The target is a tRNA-binding protein from Exiguobacterium, with this sequence: MKPVVFLDLFNALDLRVGTILSISDYADGMVQLELQFDGFTRRFSLAWESLRPDVHELLGKQAIAVLNIPGHIPEESGRLLEIGRAEQWMPILVVPEHPIPEGARVE

Its site is mostly loop, and the binder facing it is a nanobody that starts as: QLQLVESGGGLVQAGGSMRLSCAASGSIELYVMGWHRQAPGKQRELVAAIFLDATKYDDSVKGRFTISRDNTKNTVYLQMNSLKVEDTAVYYCARINSLLDSAKYYWGQGTQVTVSS

A model of the two together, with the target as the first chain:
């Protein structure tokens, strides 16, 4: 278990729901997702390997982003929340329980 | 250490069928599992991949090959129908583990498939 942190650290994160608009493959095993928020879009690169067969099923689905941290590559900022990477599984996205307006805050 | 052991290869006549198996020494359920093949003098190429209930196939095998798995036996299968001489290759099973910023492939030793005319 990680050490206890103050609530100030959690509250400093800009966590939002976005909708997946597009998905692109990269030559170096990265997948890039473009997500819609309220009034803007953001791209996120993920180390998913382009072999993941269910990637197309994600179009139009939602995910949770941390917008104000460094991205996986220097040209990007923000990251999508994932499950399974610490276990070395193929990661999957963290999604809202029900569809929700784009840009909704996560707290 | 994860081990992947392919079996079921051999000699088959064109138009025939063959089923490959890949027995893993560990869980396969939450990983991308794949079959690749390498013909003499060529690069190893993807044939099929499976993750959860989703599958993906190289265009050259669509409609002829079917990837499947049995998570309780930690085994992945490749059913190959309507085999052609150009399907002749060593077939490799792979499991893909995700790392922080990359992926790691675990490979089996391969099984030879030879299709005769």
């Amino acid at each position: 278990m990680k050490p206890v942190v103050f609530l100030d650290l959690f509250n400093a994160l800009d966590l939002r729901v976005g909708t997946i608009l597009s998905i692109s493959d990269y030559a170096d095993g990265m997948v890039q997702l473009e997500l819609q928020f309220d009034g803007f879009t953001r791209r996120f690169s993920l180390a998913w390997e382009s072999l993941r067969p269910d990637v197309h099923e994600l179009l139009g689905k939602q995910a949770i982003a941390v917008l104000n941290i460094p991205g996986h590559i220097p040209e990007e900022s923000g990251r999508l929340l994932e499950i399974g990477r610490a276990e070395q599984w193929m990661p999957i996205l963290v999604v809202p329980e029900h569809p929700i307006p784009e840009g909704a805050r996560v707290e | 250490q994860l081990q992947l052991v392919e079996s079921g290869g051999g000699l088959v006549q064109a138009g025939g069928s063959m089923r490959l198996s890949c027995a893993a020494s560990g869980s396969i359920e939450l990983y991308v599992m794949g079959w690749h093949r390498q013909a003499p003098g060529k690069q190893r190429e993807l044939v099929a991949a499976i993750f959860l209930d989703a599958t993906k196939y190289d265009d050259s095998v669509k409609g002829r090959f079917t990837i499947s798995r049995d998570n309780t036996k930690n085994t992945v299968y490749l059913q190959m129908n309507s085999l052609k001489v150009e399907d002749t290759a060593v077939y490799y099973c792979a499991r893909i583990n995700s790392l922080l910023d990359s992926a790691k492939y675990y490979w089996g030793q391969g099984t030879q498939v030879t299709v005769s005319s």

Two target stretches form most of the site, Ala47 to Glu57 and Arg85 to Ile92. At the start, the binder's CDR1 lies against target Trp89 and Met90, CDR2 covers target Pro53, and CDR3 reaches both stretches. Numbering runs sequentially along each chain, not by an antibody scheme. All structures and outcomes here are computed predictions, not laboratory measurements. Each step is compared with the baseline, the best design so far.

With aspartate in place of Leu30 and alanine in place of Leu99, the binder is predicted to hold the target less firmly. In the baseline, Leu30 in CDR1 rests on target Trp89, and Leu99 in CDR3 on target Gln88. The variant cannot be placed reliably, so lost nonpolar contact is only a possible cause. Both changes are dropped.

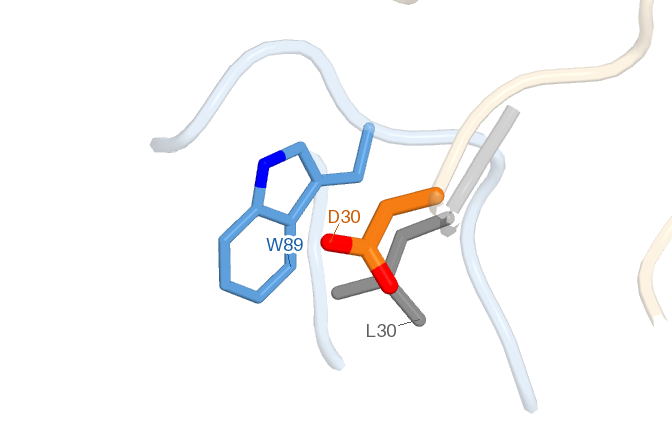
Aspartate in place of Leu30 beside target Trp89, with the old side chain gray, the new one orange and the target blue. These views use one predicted model apiece and draw its polar contacts as dashes; some don't hold up in repeat predictions, and the text doesn't count them.

The next step has tyrosine in place of Leu30 and glycine in place of Leu100, and the computed verdict is an improved binder. Tyr30 keeps the contact with target Trp89 and the backbone hydrogen bond to target Met90, while Gly100 still bonds to target Arg85. Binder Ser98 gains a backbone bond with target Trp89, though Leu99 loses its contacts. An aromatic ring may suit the tryptophan, and glycine may let CDR3 settle. Both changes enter the baseline.

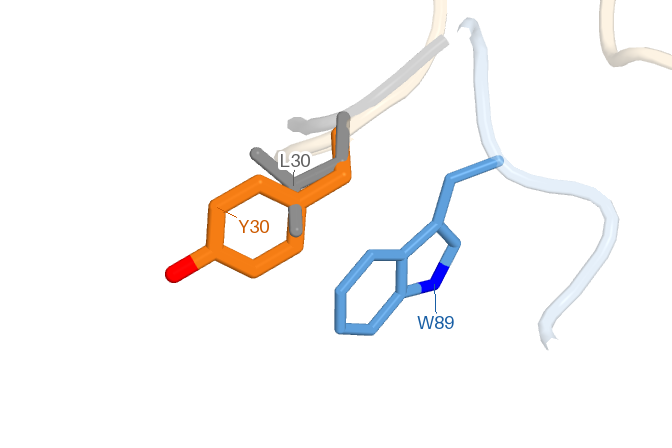
Tyrosine in place of Leu30 beside target Trp89.

What tyrosine in place of Asn97 and glutamine in place of Ser98 do is sharply reduce predicted binding. In the baseline CDR3, Asn97 only grazes the target, while Ser98 bonds to the backbone of target Gln88 and Trp89 and sits against Pro91. Extra bulk may disrupt that close approach, but the variant's placement is too uncertain to tell. The baseline stands.

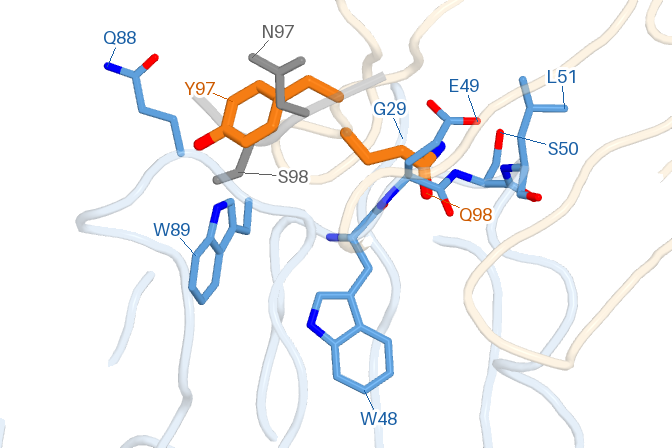
Tyrosine in place of Asn97 and glutamine in place of Ser98, laid onto the earlier pose near target Trp48, Leu51, Gln88 and Trp89.

Given phenylalanine in place of Leu52 and leucine in place of Thr55, binding is expected to improve. Neither CDR2 position does much at the interface before or after: 52 has no lasting contact, and 55 just brushes target Pro53. Elsewhere, binder Val32 gains contact with target Pro53 and binder Asn97 with target Trp89, while Ser98 loses its backbone bond to target Gln88. The benefit looks indirect, and both changes are kept.

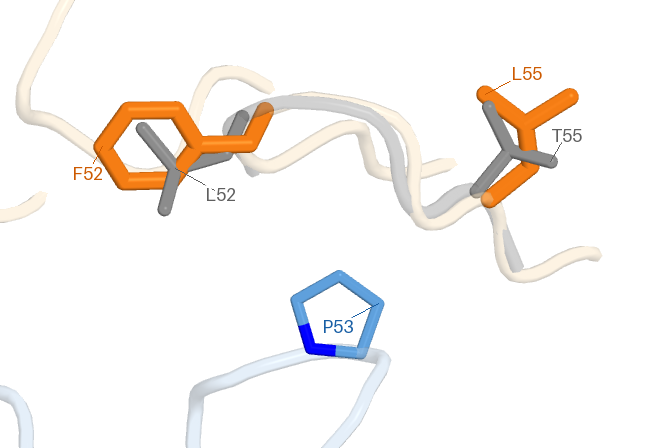
Phenylalanine in place of Leu52 and leucine in place of Thr55, with target Pro53.

Tyrosine in place of Asn97 and aspartate in place of Leu99 move predicted binding up from the baseline. Tyr97 gives up a hydrogen bond to target Gln88 but lies across Gln88, Trp89 and now Met90. Binder Tyr31 picks up a bond to the target backbone at Gln88, and Ser98 trades its bond at Trp89 for one at Ala47. Asp99 only skims target Arg85, though their opposite charges may help. Both changes are kept. Since Tyr97 is tolerated here, Gln98 becomes the likelier cause of the earlier loss, although the backgrounds differ.

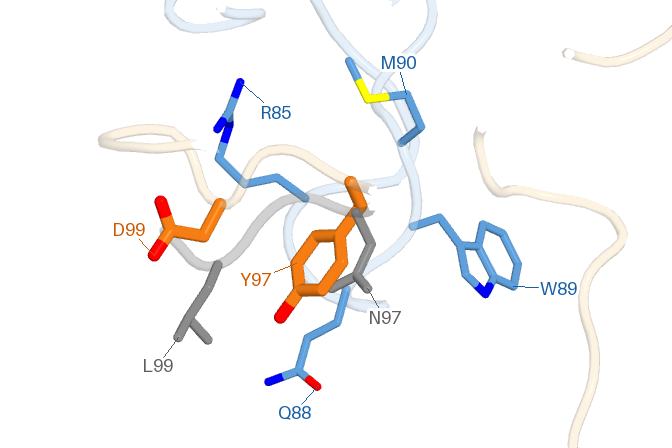
Tyrosine in place of Asn97 and aspartate in place of Leu99, with target Arg85, Gln88, Trp89 and Met90.

With isoleucine in place of Ser98 and leucine in place of Gly100, the modelled binder holds the target less firmly. Ile98 adds contact with target Trp48 and Pro91 but loses the bond to Ala47, and binder Tyr97 leaves target Met90. Leu100 finds no steady partner. The added nonpolar surface apparently fails to repay those losses, and neither change is kept.

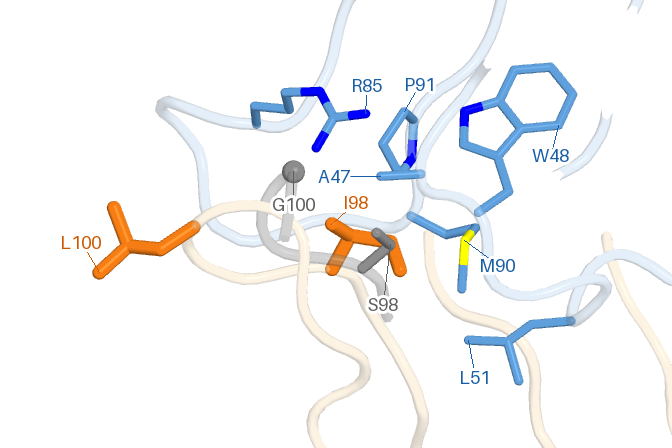
Isoleucine in place of Ser98 and leucine in place of Gly100, with target Ala47, Trp48, Met90 and Pro91.

For tyrosine in place of Ser102 and arginine in place of Ala103, the computed verdict is an impaired binder. Ala103 in CDR3 tucks against target Glu49 and Leu51, with a backbone hydrogen bond to Glu49. Arg103 makes only glancing contacts and no salt bridge, which suggests it is too long for this spot. Tyr102 loses serine's faint touch on target Glu49. The baseline stays.

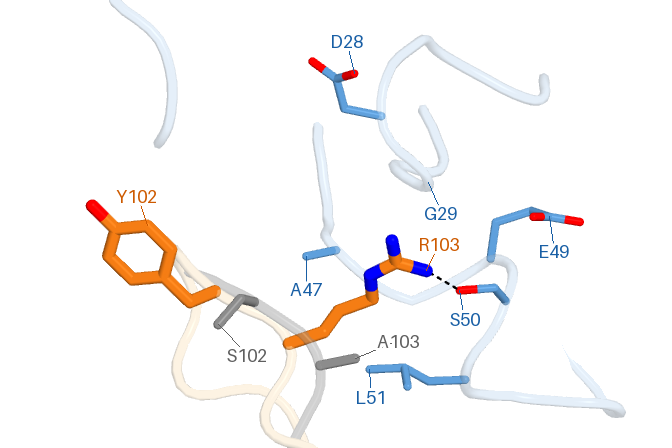
Tyrosine in place of Ser102 and arginine in place of Ala103, with target Asp28, Glu49 and Leu51.

The effect of valine in place of Ala54 and tyrosine in place of Asp99 is to cut predicted binding greatly. In CDR2, position 54 shifts from target Pro53 and Asp54 to Asp54 and Glu57, setting a larger nonpolar group against two acids. Tyr99 grazes target Gln88 and removes the charge near Arg85. Either could be costly, and both are discarded.

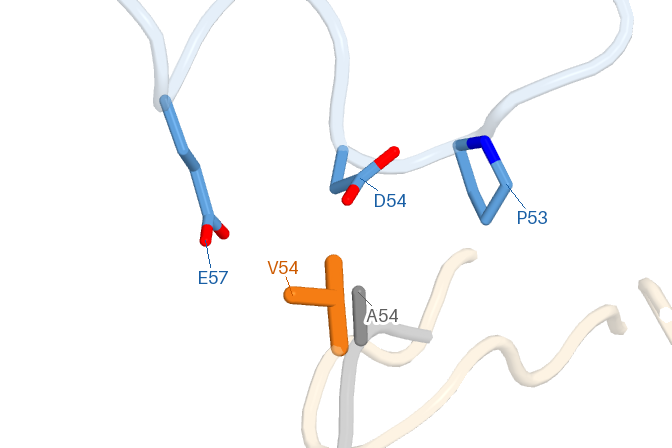
Valine in place of Ala54, with target Pro53, Asp54 and Glu57.

Given asparagine in place of Tyr30 and valine in place of Ala54, expected binding is much diminished. Both positions keep their partners, but binder Tyr97 comes away from target Trp89 and Met90, and binder Ser98 from Met90. Asparagine also offers the tryptophan less surface than a ring does, which may contribute. Neither change carries forward.

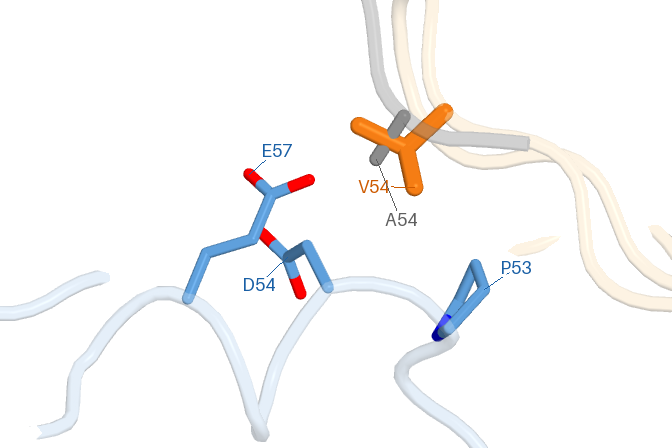
Valine in place of Ala54 near target Pro53, Asp54 and Glu57.

Tyrosine in place of Phe52 and histidine in place of Tyr97 take predicted binding down from the baseline. Position 52 hardly meets target Ile92 with either ring. His97 bonds to the backbone of target Gln88 but no longer reaches Met90, and binder Tyr31 loses its own hold on Gln88. The larger ring at 97 may better support both loops. The baseline is unchanged.

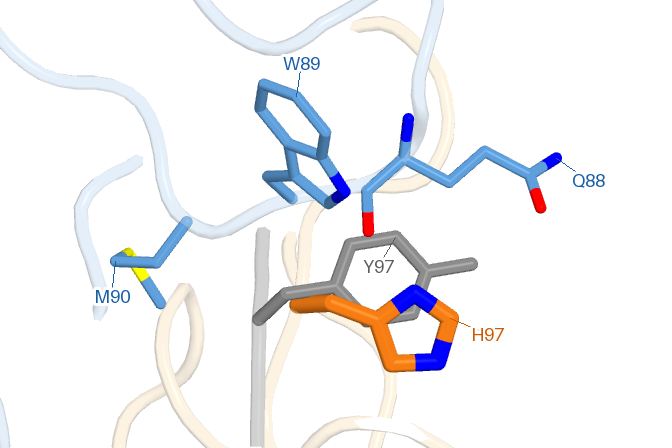
Histidine in place of Tyr97, with target Gln88, Trp89 and Met90.

Carrying threonine in place of Tyr31 and isoleucine in place of Gly100, the binder is predicted to attach far less firmly. Tyr31 in CDR1 lies on target Gln88 and Trp89 and bonds to the Gln88 backbone. Threonine is probably too short for this, and isoleucine may stiffen CDR3, but no dependable pose emerges to check either idea. Both are dropped.

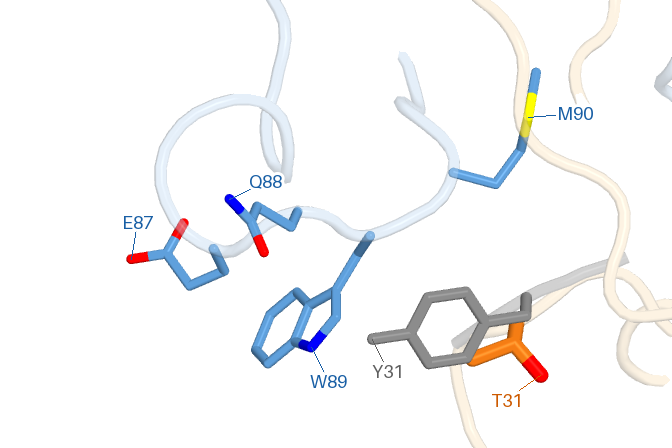
Threonine in place of Tyr31, laid onto the earlier pose beside target Glu87, Gln88, Trp89 and Met90.

With leucine in place of Tyr30 and tyrosine in place of Gly100, the predicted hold on the target is weaker. Leu30 retains the contacts with target Trp89 and Met90, and Tyr100 settles against target Arg85, while binder Tyr31 stops resting on target Gln88. The contacts alone do not clearly explain the loss. The baseline stands.

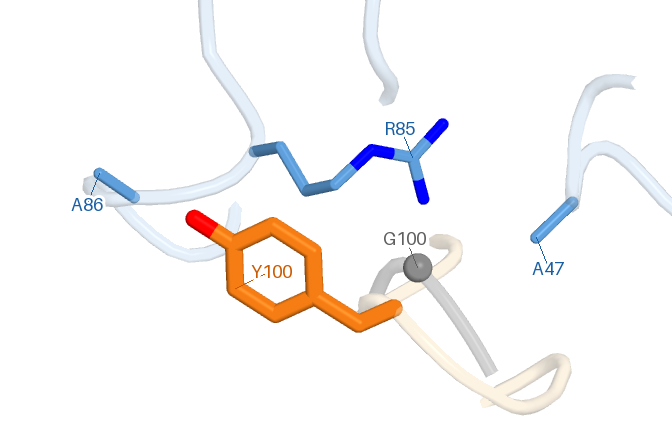
Tyrosine in place of Gly100, with target Ala47, Arg85 and Ala86.

For threonine in place of Val32 and valine in place of Ala54, the modelled verdict is a badly impaired binder. Val32 in CDR1 touches target Pro53 and Met90, bridging the two stretches, whereas polar Thr32 moves to target Leu51 and bonds to its backbone. Val54 slides off target Pro53 toward Glu57. Loss of nonpolar cover on the proline is a plausible cause, and neither change stays.

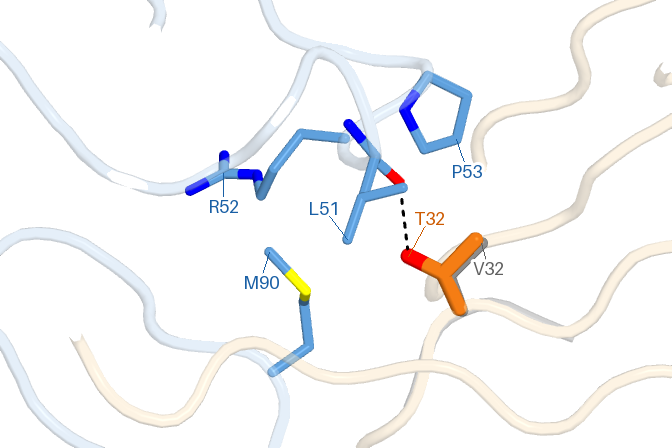
Threonine in place of Val32, with target Leu51, Arg52, Pro53 and Met90.

What serine in place of Asp99 and isoleucine in place of Asp101 do is lower computed binding steeply. Both CDR3 positions remain at the fringe, 99 near target Arg85 and 101 near target Ala47, so direct contacts explain little. Removing two negative charges may weaken longer-range attraction to the arginine. Both changes are set aside.

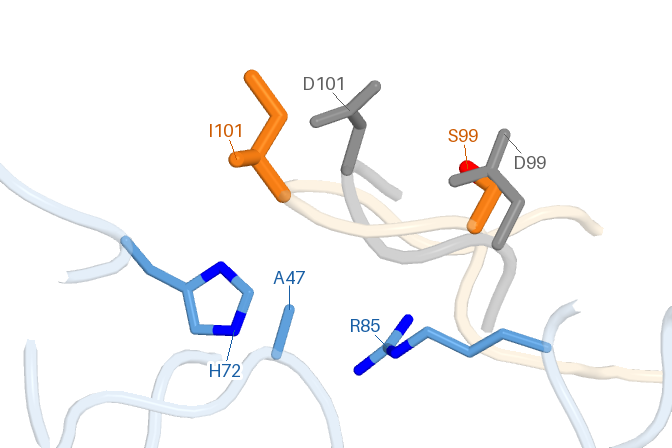
Serine in place of Asp99 and isoleucine in place of Asp101, with target Ala47, His72 and Arg85.

Given leucine in place of Asp99 and leucine in place of Gly100, binding is expected to be greatly diminished. Neither leucine does more than brush the target, and binder Ala103 no longer nestles against target Glu49. The loop seems to give up charge and flexibility for nothing in return. The baseline stays.

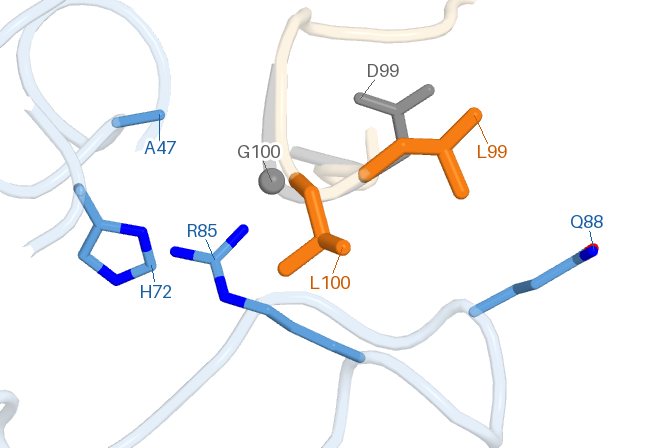
Leucine in place of both Asp99 and Gly100, with target Ala47, His72, Arg85 and Gln88.

Threonine in place of Tyr97 and threonine in place of Ser98 bring predicted binding below the baseline. Thr97 hydrogen bonds to the backbone of target Gln88, Trp89 and Met90 instead of covering them. Thr98 adds contact with target Pro91 but loses the bond to Ala47, and binder Tyr31 loses its bond to target Gln88. The new polar contacts appear not to compensate, and both changes are dropped.

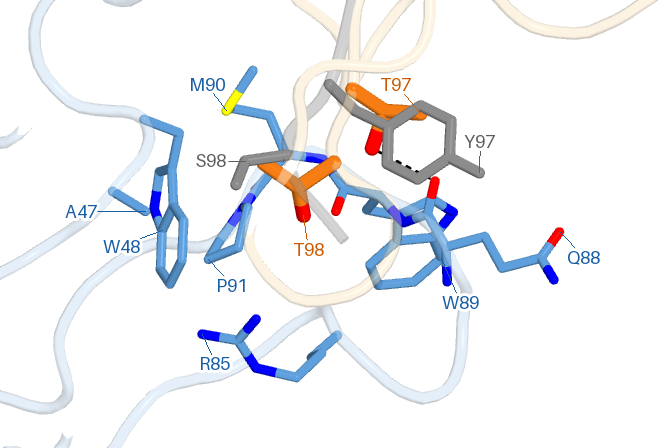
Threonine in place of both Tyr97 and Ser98, with target Ala47, Gln88, Trp89, Met90 and Pro91.

Carrying valine in place of Tyr97 and glutamate in place of Asp99, the binder is expected to attach much less firmly. Val97 scarcely reaches target Gln88 and Met90, and Glu99 keeps the charge but has no stable contact. Binder Tyr31 loses its bond to target Gln88, and Ser98 leaves target Met90. The missing ring probably matters, though glutamate may share the blame. Neither is kept.

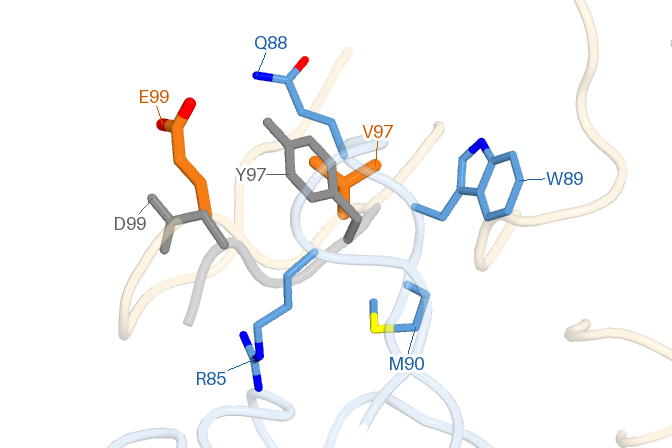
Valine in place of Tyr97 and glutamate in place of Asp99, with target Arg85, Gln88, Trp89 and Met90.

The best design overall carries Tyr30, Phe52, Leu55, Tyr97, Asp99 and Gly100. It has a confidently modelled interface and is predicted to bind far better than the start. Its sequence is: QLQLVESGGGLVQAGGSMRLSCAASGSIEYYVMGWHRQAPGKQRELVAAIFFDALKYDDSVKGRFTISRDNTKNTVYLQMNSLKVEDTAVYYCARIYSDGDSAKYYWGQGTQVTVSS

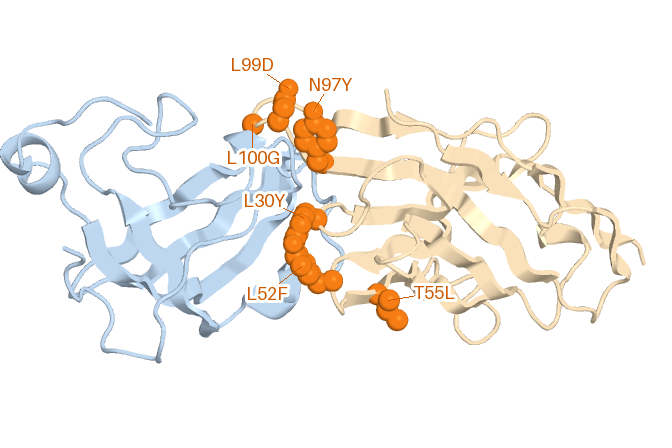
The final complex, with the target pale blue, the binder pale orange and side chains that differ from the start as orange spheres.

Against this target, the predictions favor tyrosines at binder positions 30, 31 and 97, covering target Gln88, Trp89 and Met90. They favor nonpolar cover for the patch around target Leu51, Pro53 and Met90, supplied by binder Val32, Phe51 and Ile96. Small residues suit the close approaches: Ala54 by target Pro53, Ser98 bonding to target Ala47, and Ala103 against target Glu49 and Leu51. At the fringe, the preferred binder pairs are Asp99 with Gly100 near target Arg85, and Phe52 with Leu55, despite little direct contact.

The predictions argue against shrinking the tyrosines, making position 32 polar, enlarging 54, 98, 100 or 103, or replacing Asp99. Every step pairs two changes, so each single-position preference remains an inference.